# Designing a minibinder against a PadR-family transcriptional regulator

The target, a PadR-family regulator from the Rhizobium/Agrobacterium group: MADSIQVQLRKGALDLCVLAVLSRGESYSYEIASTLVAAVGMGEGTIYPLMRRMQNDGLVATRLVESSSGPPRKYYRLTPLGQTVFEAHRSDWRSFATAVDTLLKDIG

The starting binder, a helical design of 66 residues: SLRAQRARTKEQISDTVEYADASWHRVKHAESRGEDSTGLEATYESYAARLRALRRRLRALDAALQ

Modelled complex:
Amino acid sequence: MADSIQVQLRKGALDLCVLAVLSRGESYSYEIASTLVAAVGMGEGTIYPLMRRMQNDGLVATRLVESSSGPPRKYYRLTPLGQTVFEAHRSDWRSFATAVDTLLKDIG
Amino acid sequence: SLRAQRARTKEQISDTVEYADASWHRVKHAESRGEDSTGLEATYESYAARLRALRRRLRALDAALQ
Repeated sequence: MADSIQVQLRKGALDLCVLAVLSRGESYSYEIASTLVAAVGMGEGTIYPLMRRMQNDGLVATRLVESSSGPPRKYYRLTPLGQTVFEAHRSDWRSFATAVDTLLKDIG
Repeated sequence: SLRAQRARTKEQISDTVEYADASWHRVKHAESRGEDSTGLEATYESYAARLRALRRRLRALDAALQ
């Protein structure tokens, strides 16, 4: 089945959204997922595999931290490569978004 | 190989930690709202038990590789 247009637009930005959250600082999996569900409607079933792929690609690094009141937490941070990719991806996205907005503004 | 098994076990621990943490927060959210959390607790305990087993396996693999 084809995904809805809204789902397709979100897929084009998923990596950038994760990178943007982590550009502000280290965060753990539940917090990242909760932020992205709230901000862009991304499902948890999409977020965890995406973060695993980004780790495998060397864009993020993880560490496990024991918690006094629950299970351990898996913290994510950007690697130097991840920071570089974030900066490039943000720039490309801004350029693309501006171009699309320019085309759309004359239609109403 | 023992090294490949160790790497796979570490990966499984990393994944299971995430599911356990997500389940923990769902339990705490339900509890904070006064809702029945019995099914959510069972799900959390399933992940917690798996995590304990994986950690035991990792320790055994580490010992075998000394």

On the target, the site includes a helical face (Ser29, Tyr30, Ala33, Glu44, Tyr48, Arg52), strand residues (Leu64, Lys74, Tyr76) and loop residues (Tyr28, Glu66, Ser69 through Pro72). The binder meets it mainly with helix 1, while helix 2 reaches the loop around Pro71 and Pro72. All structures and outcomes here are computed, and none has been checked by experiment.

## The polar cluster around Lys74 and the flanking contacts

Trial 1 changes the binder's glutamate 18 to methionine and leucine 51 to alanine. Glu18 hydrogen-bonds to the target's Ser29 and Tyr76, forms a salt bridge with Lys74 and lies against Tyr48. Leu51 rests on the target's Pro72. If both mutations are introduced, binding is predicted to weaken greatly. The variant has no reliable placement on the target, so its contacts cannot be read. Losing the carboxylate is a plausible cause, but the two changes are not separated here.

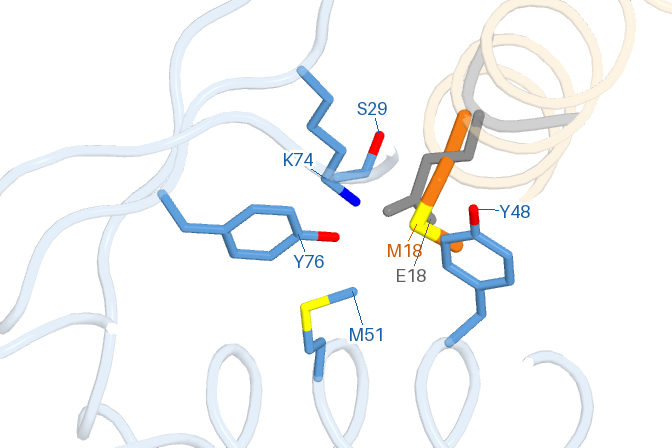
Glutamate 18 to methionine, with the old side chain in gray, the new one in orange and the target's Ser29, Tyr48, Met51, Lys74 and Tyr76 in blue. In every panel, a dashed line is a polar contact in that particular model; only those that persist from model to model count as bonds in the text.

Trial 2 changes only glutamate 18 to lysine, at the same cluster of Ser29, Lys74 and Tyr76. Once lysine is in the sequence, predicted affinity is far lower. Again, no trustworthy binding arrangement emerges. Lysine probably fails because it cannot accept hydrogen bonds from the two hydroxyls and brings a positive charge up to the target's Lys74.

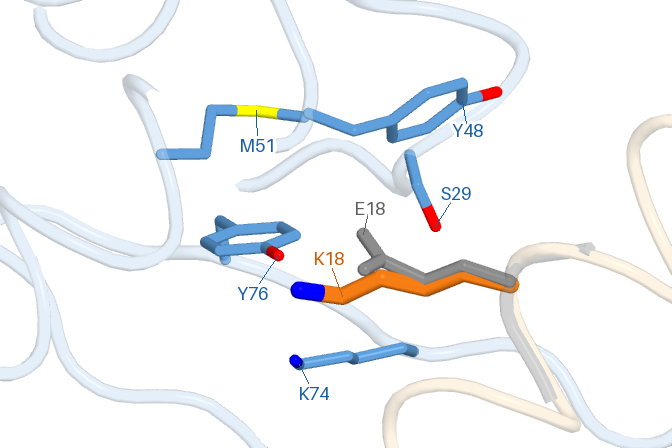
Glutamate 18 to lysine, laid onto the earlier design's pose beside the target's Ser29, Tyr48, Lys74 and Tyr76.

Trial 3 pairs serine 14 to asparagine with leucine 51 to valine. Ser14 hydrogen-bonds to the target's Lys74, and Leu51 leans on Pro72. In this variant, modelled recognition of the target is poorer than in the current lead, still the starting design. Asn14 only grazes Leu64 and Lys74, Val51 finds no lasting partner, and the binder's Val17 leaves the target's Arg73. Either mutation could be responsible, since each gives up a contact.

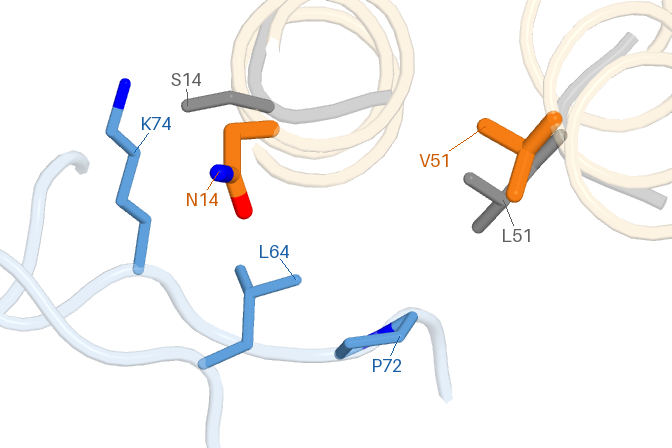
Serine 14 to asparagine and leucine 51 to valine, with the target's Leu64, Pro72 and Lys74.

Trial 4 changes arginine 55 to isoleucine on helix 2, where the arginine forms a salt bridge with the target's Glu66. For this variant, the predicted affinity declines. Ile55 makes no stable contact, and the binder's Val17 and Leu51 lose touch with Arg73 and Pro72, respectively. A short, uncharged side chain presumably cannot replace the long reach to Glu66.

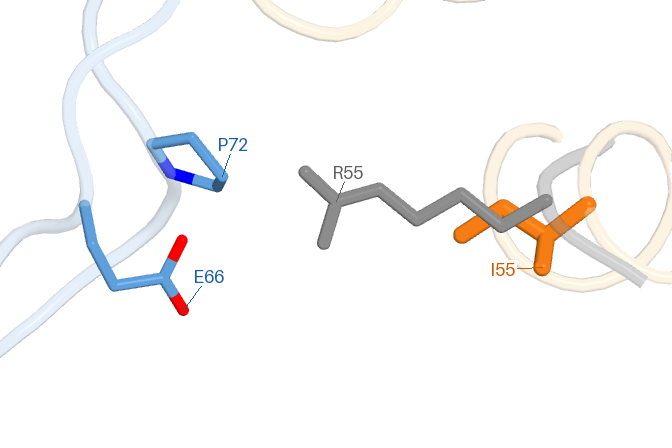
Arginine 55 to isoleucine, with the target's Glu66 and Pro72.

Trial 5 combines glutamate 18 to aspartate with aspartate 21 to serine. Glu18 sits in the polar cluster, while Asp21 only brushes the target's Tyr28, Tyr30 and Pro71 through Arg73. In terms of predicted binding, the pair makes the binder superior to the current lead, and both mutations are carried forward.

Asp18 keeps the hydrogen bonds to Ser29 and Tyr76 and the salt bridge with Lys74. Ser21 lies against Tyr28 and hydrogen-bonds to the backbone of Pro72. Elsewhere on the binder, the Ser14 backbone bonds to Lys74, Tyr19 meets Tyr48 and His25 gains a hydrogen bond to Tyr28, although the Val17–Arg73 and Leu51–Pro72 contacts go. Two smaller side chains may let helix 1 settle more snugly while preserving the key charge, but neither can be credited alone.

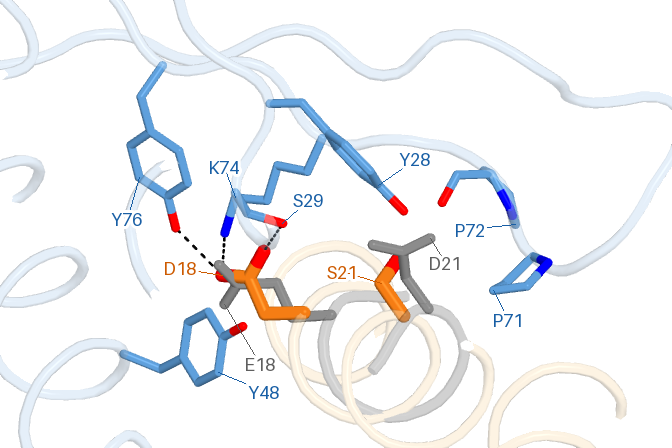
Glutamate 18 to aspartate and aspartate 21 to serine, with the target's Tyr28, Ser29, Tyr48, Pro72, Lys74 and Tyr76.

Trial 6 changes glutamate 11 to glutamine, at a position that makes only glancing contact with the target's Arg52. Grafting this onto the current lead is predicted to improve its grip, so Gln11 stays. The glutamine now rests against Arg52. Removing an acid near an arginine may seem an odd way to gain, but Glu11 had no salt bridge to lose, and a neutral amide may be cheaper to shield from water.

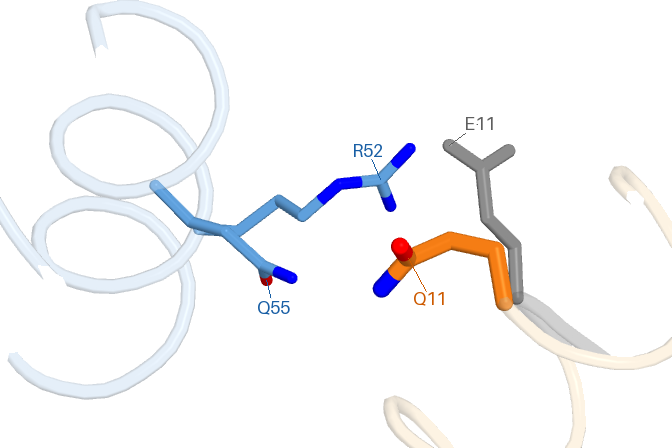
Glutamate 11 to glutamine, with the target's Arg52 and Gln55.

## The proline loop and the patch between Tyr30 and Tyr48

Trial 7 changes the binder's tyrosine 44 to phenylalanine, where the ring lies on the target's Pro71. If this mutation is introduced, binding is expected to stay about the same, and the lead keeps tyrosine. Phe44 covers Pro71 too, suggesting that the hydroxyl adds little. The binder's Ser21 bond to the Pro72 backbone, which comes and goes between models, shows up here.

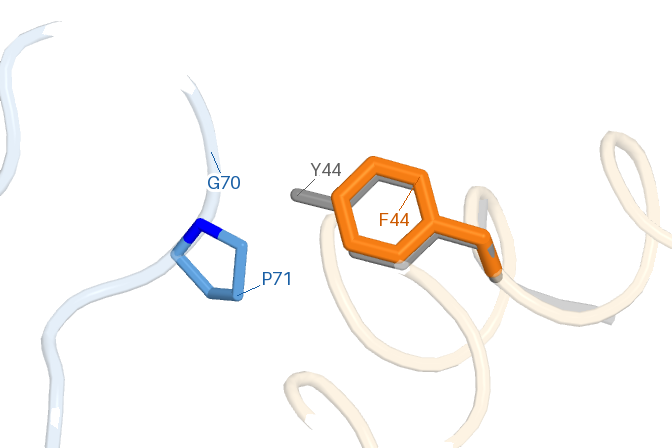
Tyrosine 44 to phenylalanine, with the target's Gly70 and Pro71.

Trial 8 makes two mutations, valine 17 to isoleucine and arginine 55 to histidine. Val17 sits against the target's Leu64 and Pro72, and Arg55 pairs with Glu66. Once both are in the sequence, computed affinity is much lower. Ile17 keeps the same neighbors, while His55 has no dependable contact. The missing salt bridge likely contributes, as in trial 4, and extra bulk at 17 may add to the damage.

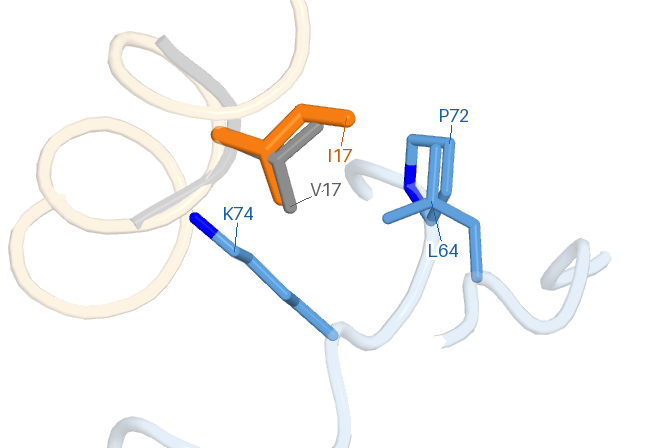
Valine 17 to isoleucine, with the target's Leu64, Pro72 and Lys74.

Trial 9 changes alanine 22 to phenylalanine. The alanine scarcely reaches the target's Tyr30, Glu44 and Tyr48. In this variant, predicted recognition is improved over the current lead, and Phe22 is adopted. Its ring contacts all three residues as well as Ala33, apparently filling a space that a methyl group leaves open. The binder's Tyr19 now meets Glu44, and Ser21 trades its Tyr28 contact for the Pro72 backbone bond. The gain comes despite the loss of a salt bridge between the binder's Arg26 and the target's Glu44.

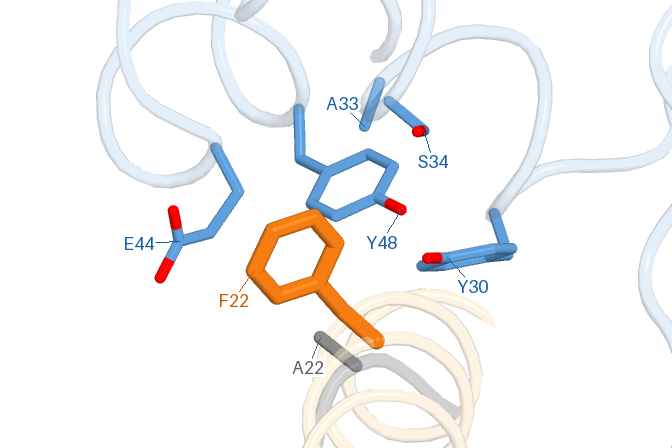
Alanine 22 to phenylalanine, with the target's Tyr30, Ala33, Glu44 and Tyr48.

Trial 10 changes valine 17 to alanine, at the contact with the target's Leu64 and Pro72. For this variant, the modelled affinity holds steady, and valine remains in the lead. Ala17 only skims Leu64, Pro72 and Lys74, but the binder's Ser21 and Leu51 regain Tyr28 and Pro72, respectively. Those contacts may compensate, or valine's extra carbons may simply contribute little.

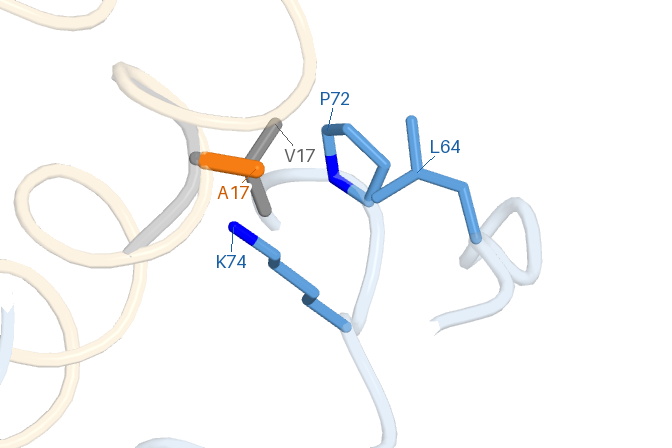
Valine 17 to alanine, with the target's Leu64, Pro72 and Lys74.

Trial 11 changes phenylalanine 22 to arginine, replacing the ring that lies among the target's Tyr30, Ala33, Glu44 and Tyr48. In terms of predicted binding, this makes the binder inferior to the current lead. Arg22 and the binder's Arg26 both form salt bridges with Glu44, but the ring's packing is gone. Asp18 also packs less against Tyr76, Tyr19 leaves Glu44, and Ser21 swaps its Pro72 bond for contact with Tyr28. Covering this patch seems to be worth more than pairing with its charge.

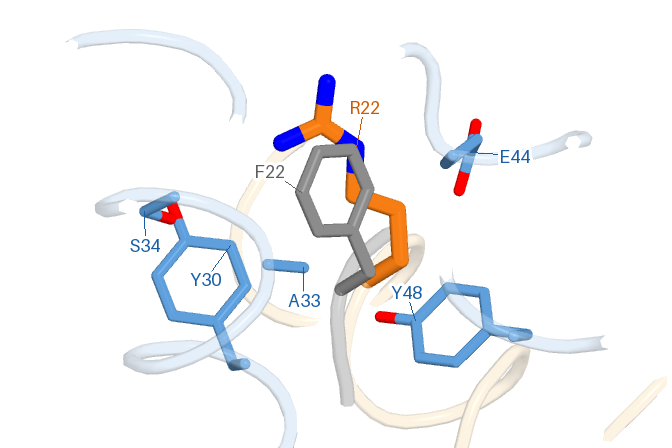
Phenylalanine 22 to arginine, with the target's Tyr30, Ala33, Glu44 and Tyr48.

## Around Tyr28, Tyr30 and the two prolines

Trial 12 changes histidine 25 to phenylalanine. His25 lies against the target's Tyr28 and Tyr30 and hydrogen-bonds to Tyr28. Grafting phenylalanine onto the current lead is predicted to loosen its grip severely. Phe25 still touches both tyrosines but cannot make the hydrogen bond, which suggests that this position needs more than an aromatic surface.

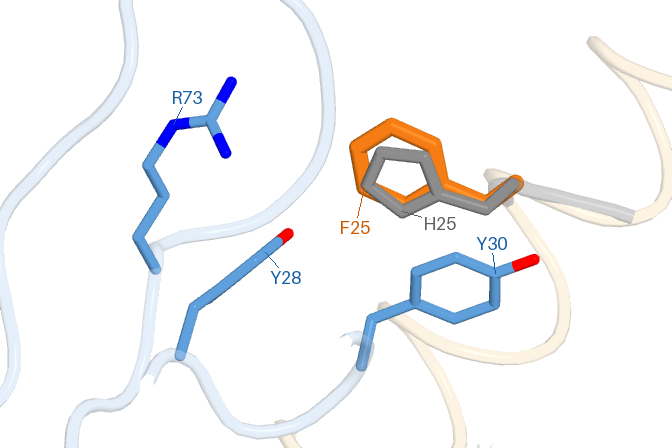
Histidine 25 to phenylalanine, with the target's Tyr28, Tyr30 and Arg73.

Trial 13 changes phenylalanine 22 to tyrosine, in the patch formed by the target's Tyr30, Ala33, Glu44 and Tyr48. If tyrosine is introduced, predicted binding stays about the same, and Phe22 is retained. Tyr22 touches the same residues, and its hydroxyl appears to be tolerated without finding a partner.

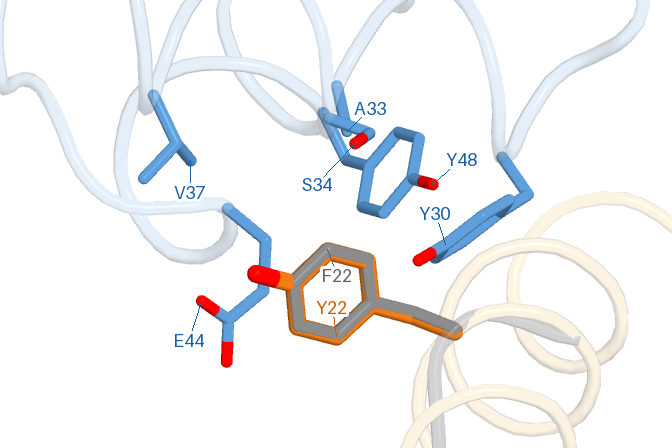
Phenylalanine 22 to tyrosine, with the target's Tyr30, Ala33, Val37, Glu44 and Tyr48.

Trial 14 changes alanine 20 to lysine, where the alanine's methyl group meets the target's Pro71. Once lysine is in the sequence, affinity is expected to be far lower. Lys20 still touches Pro71 and Ser21 regains Tyr28, but the binder's Tyr44 loses its hold on the proline. The long, charged side chain probably crowds the spot where both helices meet the loop.

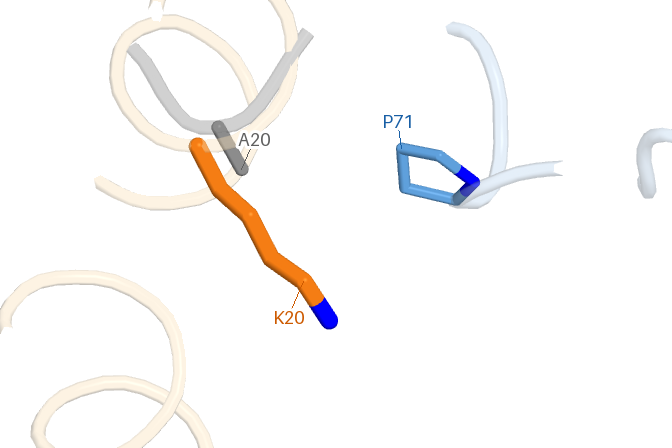
Alanine 20 to lysine, with the target's Pro71.

Trial 15 changes phenylalanine 22 to histidine, again facing the target's Tyr30, Ala33, Glu44 and Tyr48. In this variant, computed recognition is roughly equal to that of the current lead, which keeps Phe22. His22 misses Ala33 but contacts the other three and hydrogen-bonds to Glu44 and Tyr48. The binder's Tyr19 leaves Glu44, while Ser21 picks up Tyr28. The new polar bonds may offset the smaller ring.

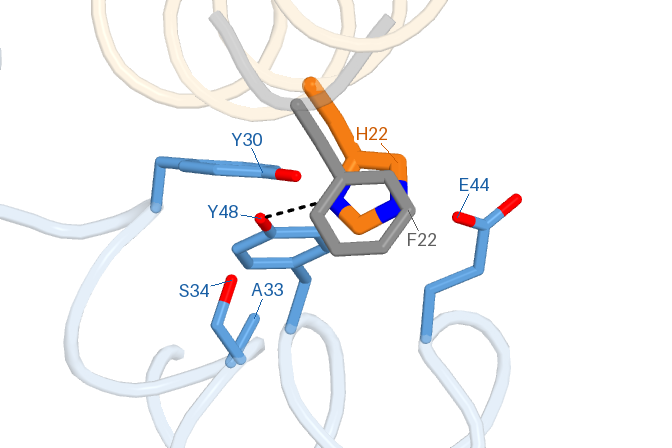
Phenylalanine 22 to histidine, with the target's Tyr30, Ala33, Glu44 and Tyr48.

Trial 16 changes histidine 25 to tyrosine, replacing the ring that bonds to the target's Tyr28 and leans on both Tyr28 and Tyr30. For this variant, the predicted affinity declines. Tyr25 keeps only Tyr30, so its hydroxyl seems badly placed to stand in for histidine's ring nitrogen. The contacts do not explain why it fares less poorly than phenylalanine.

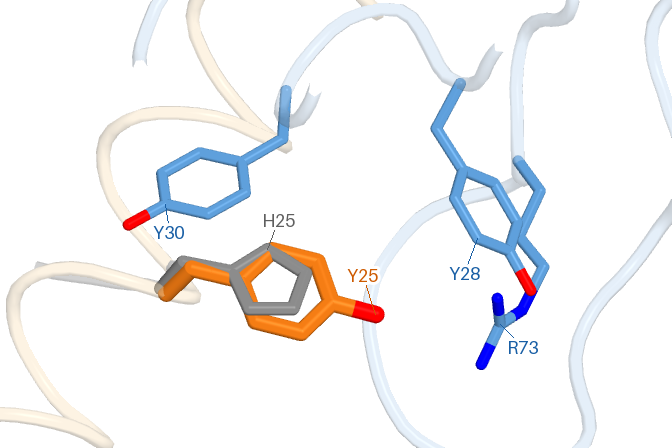
Histidine 25 to tyrosine, with the target's Tyr28, Tyr30 and Arg73.

Trial 17 changes valine 17 to glutamine, next to the target's Leu64 and Pro72. In terms of modelled binding, this makes the binder far inferior to the current lead. Gln17 keeps both neighbors and adds a hydrogen bond to the Pro72 backbone, and Ser21 regains Tyr28. However, the binder's Ala20 and Tyr44 both lose Pro71, and Arg55 loses Glu66. Since alanine is tolerated here, the likely trouble is that a longer side chain pushes the loop out of place.

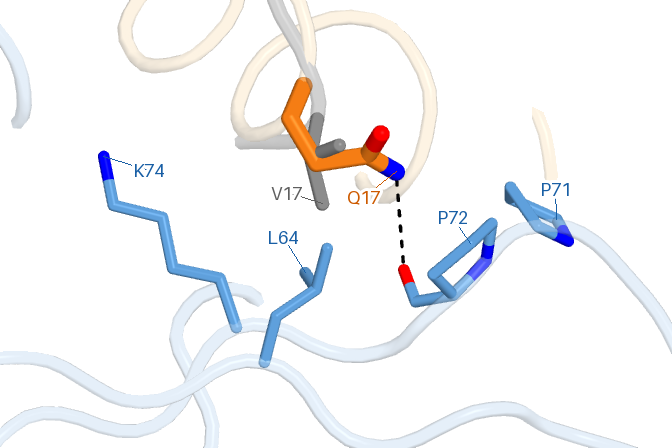
Valine 17 to glutamine, with the target's Leu64, Pro71, Pro72 and Lys74.

## The whole interface

The best design overall is the one from trial 9: SLRAQRARTKQQISDTVDYASFSWHRVKHAESRGEDSTGLEATYESYAARLRALRRRLRALDAALQ

It carries glutamate 11 to glutamine, glutamate 18 to aspartate, aspartate 21 to serine and alanine 22 to phenylalanine. Its predicted binding is far better than that of the starting design, and its interface is modelled with confidence.

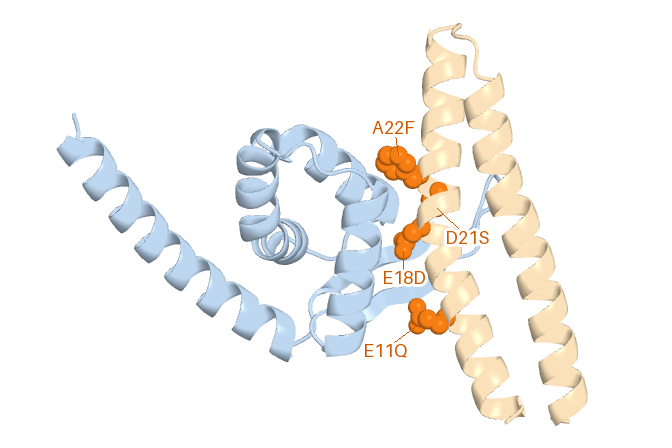
The final complex, with the target in pale blue, the binder in pale orange and the side chains that differ from the start as orange spheres.

At the center of the site, the predictions favor an acid at binder position 18, facing the target's Ser29, Lys74 and Tyr76. Aspartate there, together with serine at 21, is the best combination tried, with Ser14 also bonding to Lys74. They favor an aromatic ring at 22, where phenylalanine, tyrosine and histidine do about equally well, and histidine in particular at 25, bonded to Tyr28. Near the target's Arg52, they prefer glutamine to glutamate at 11, alongside the salt bridge from Asp15.

Along the target's proline loop, the predictions favor small side chains at binder positions 17 (valine or alanine) and 20 (alanine), tyrosine or phenylalanine at 44, and arginine at 55 to reach Glu66. Trp24 also covers this loop, though it is never varied. They argue against a positive charge at 18 or 22, long side chains at 17 or 20, larger rings at 25, and giving up the salt bridge to Glu66.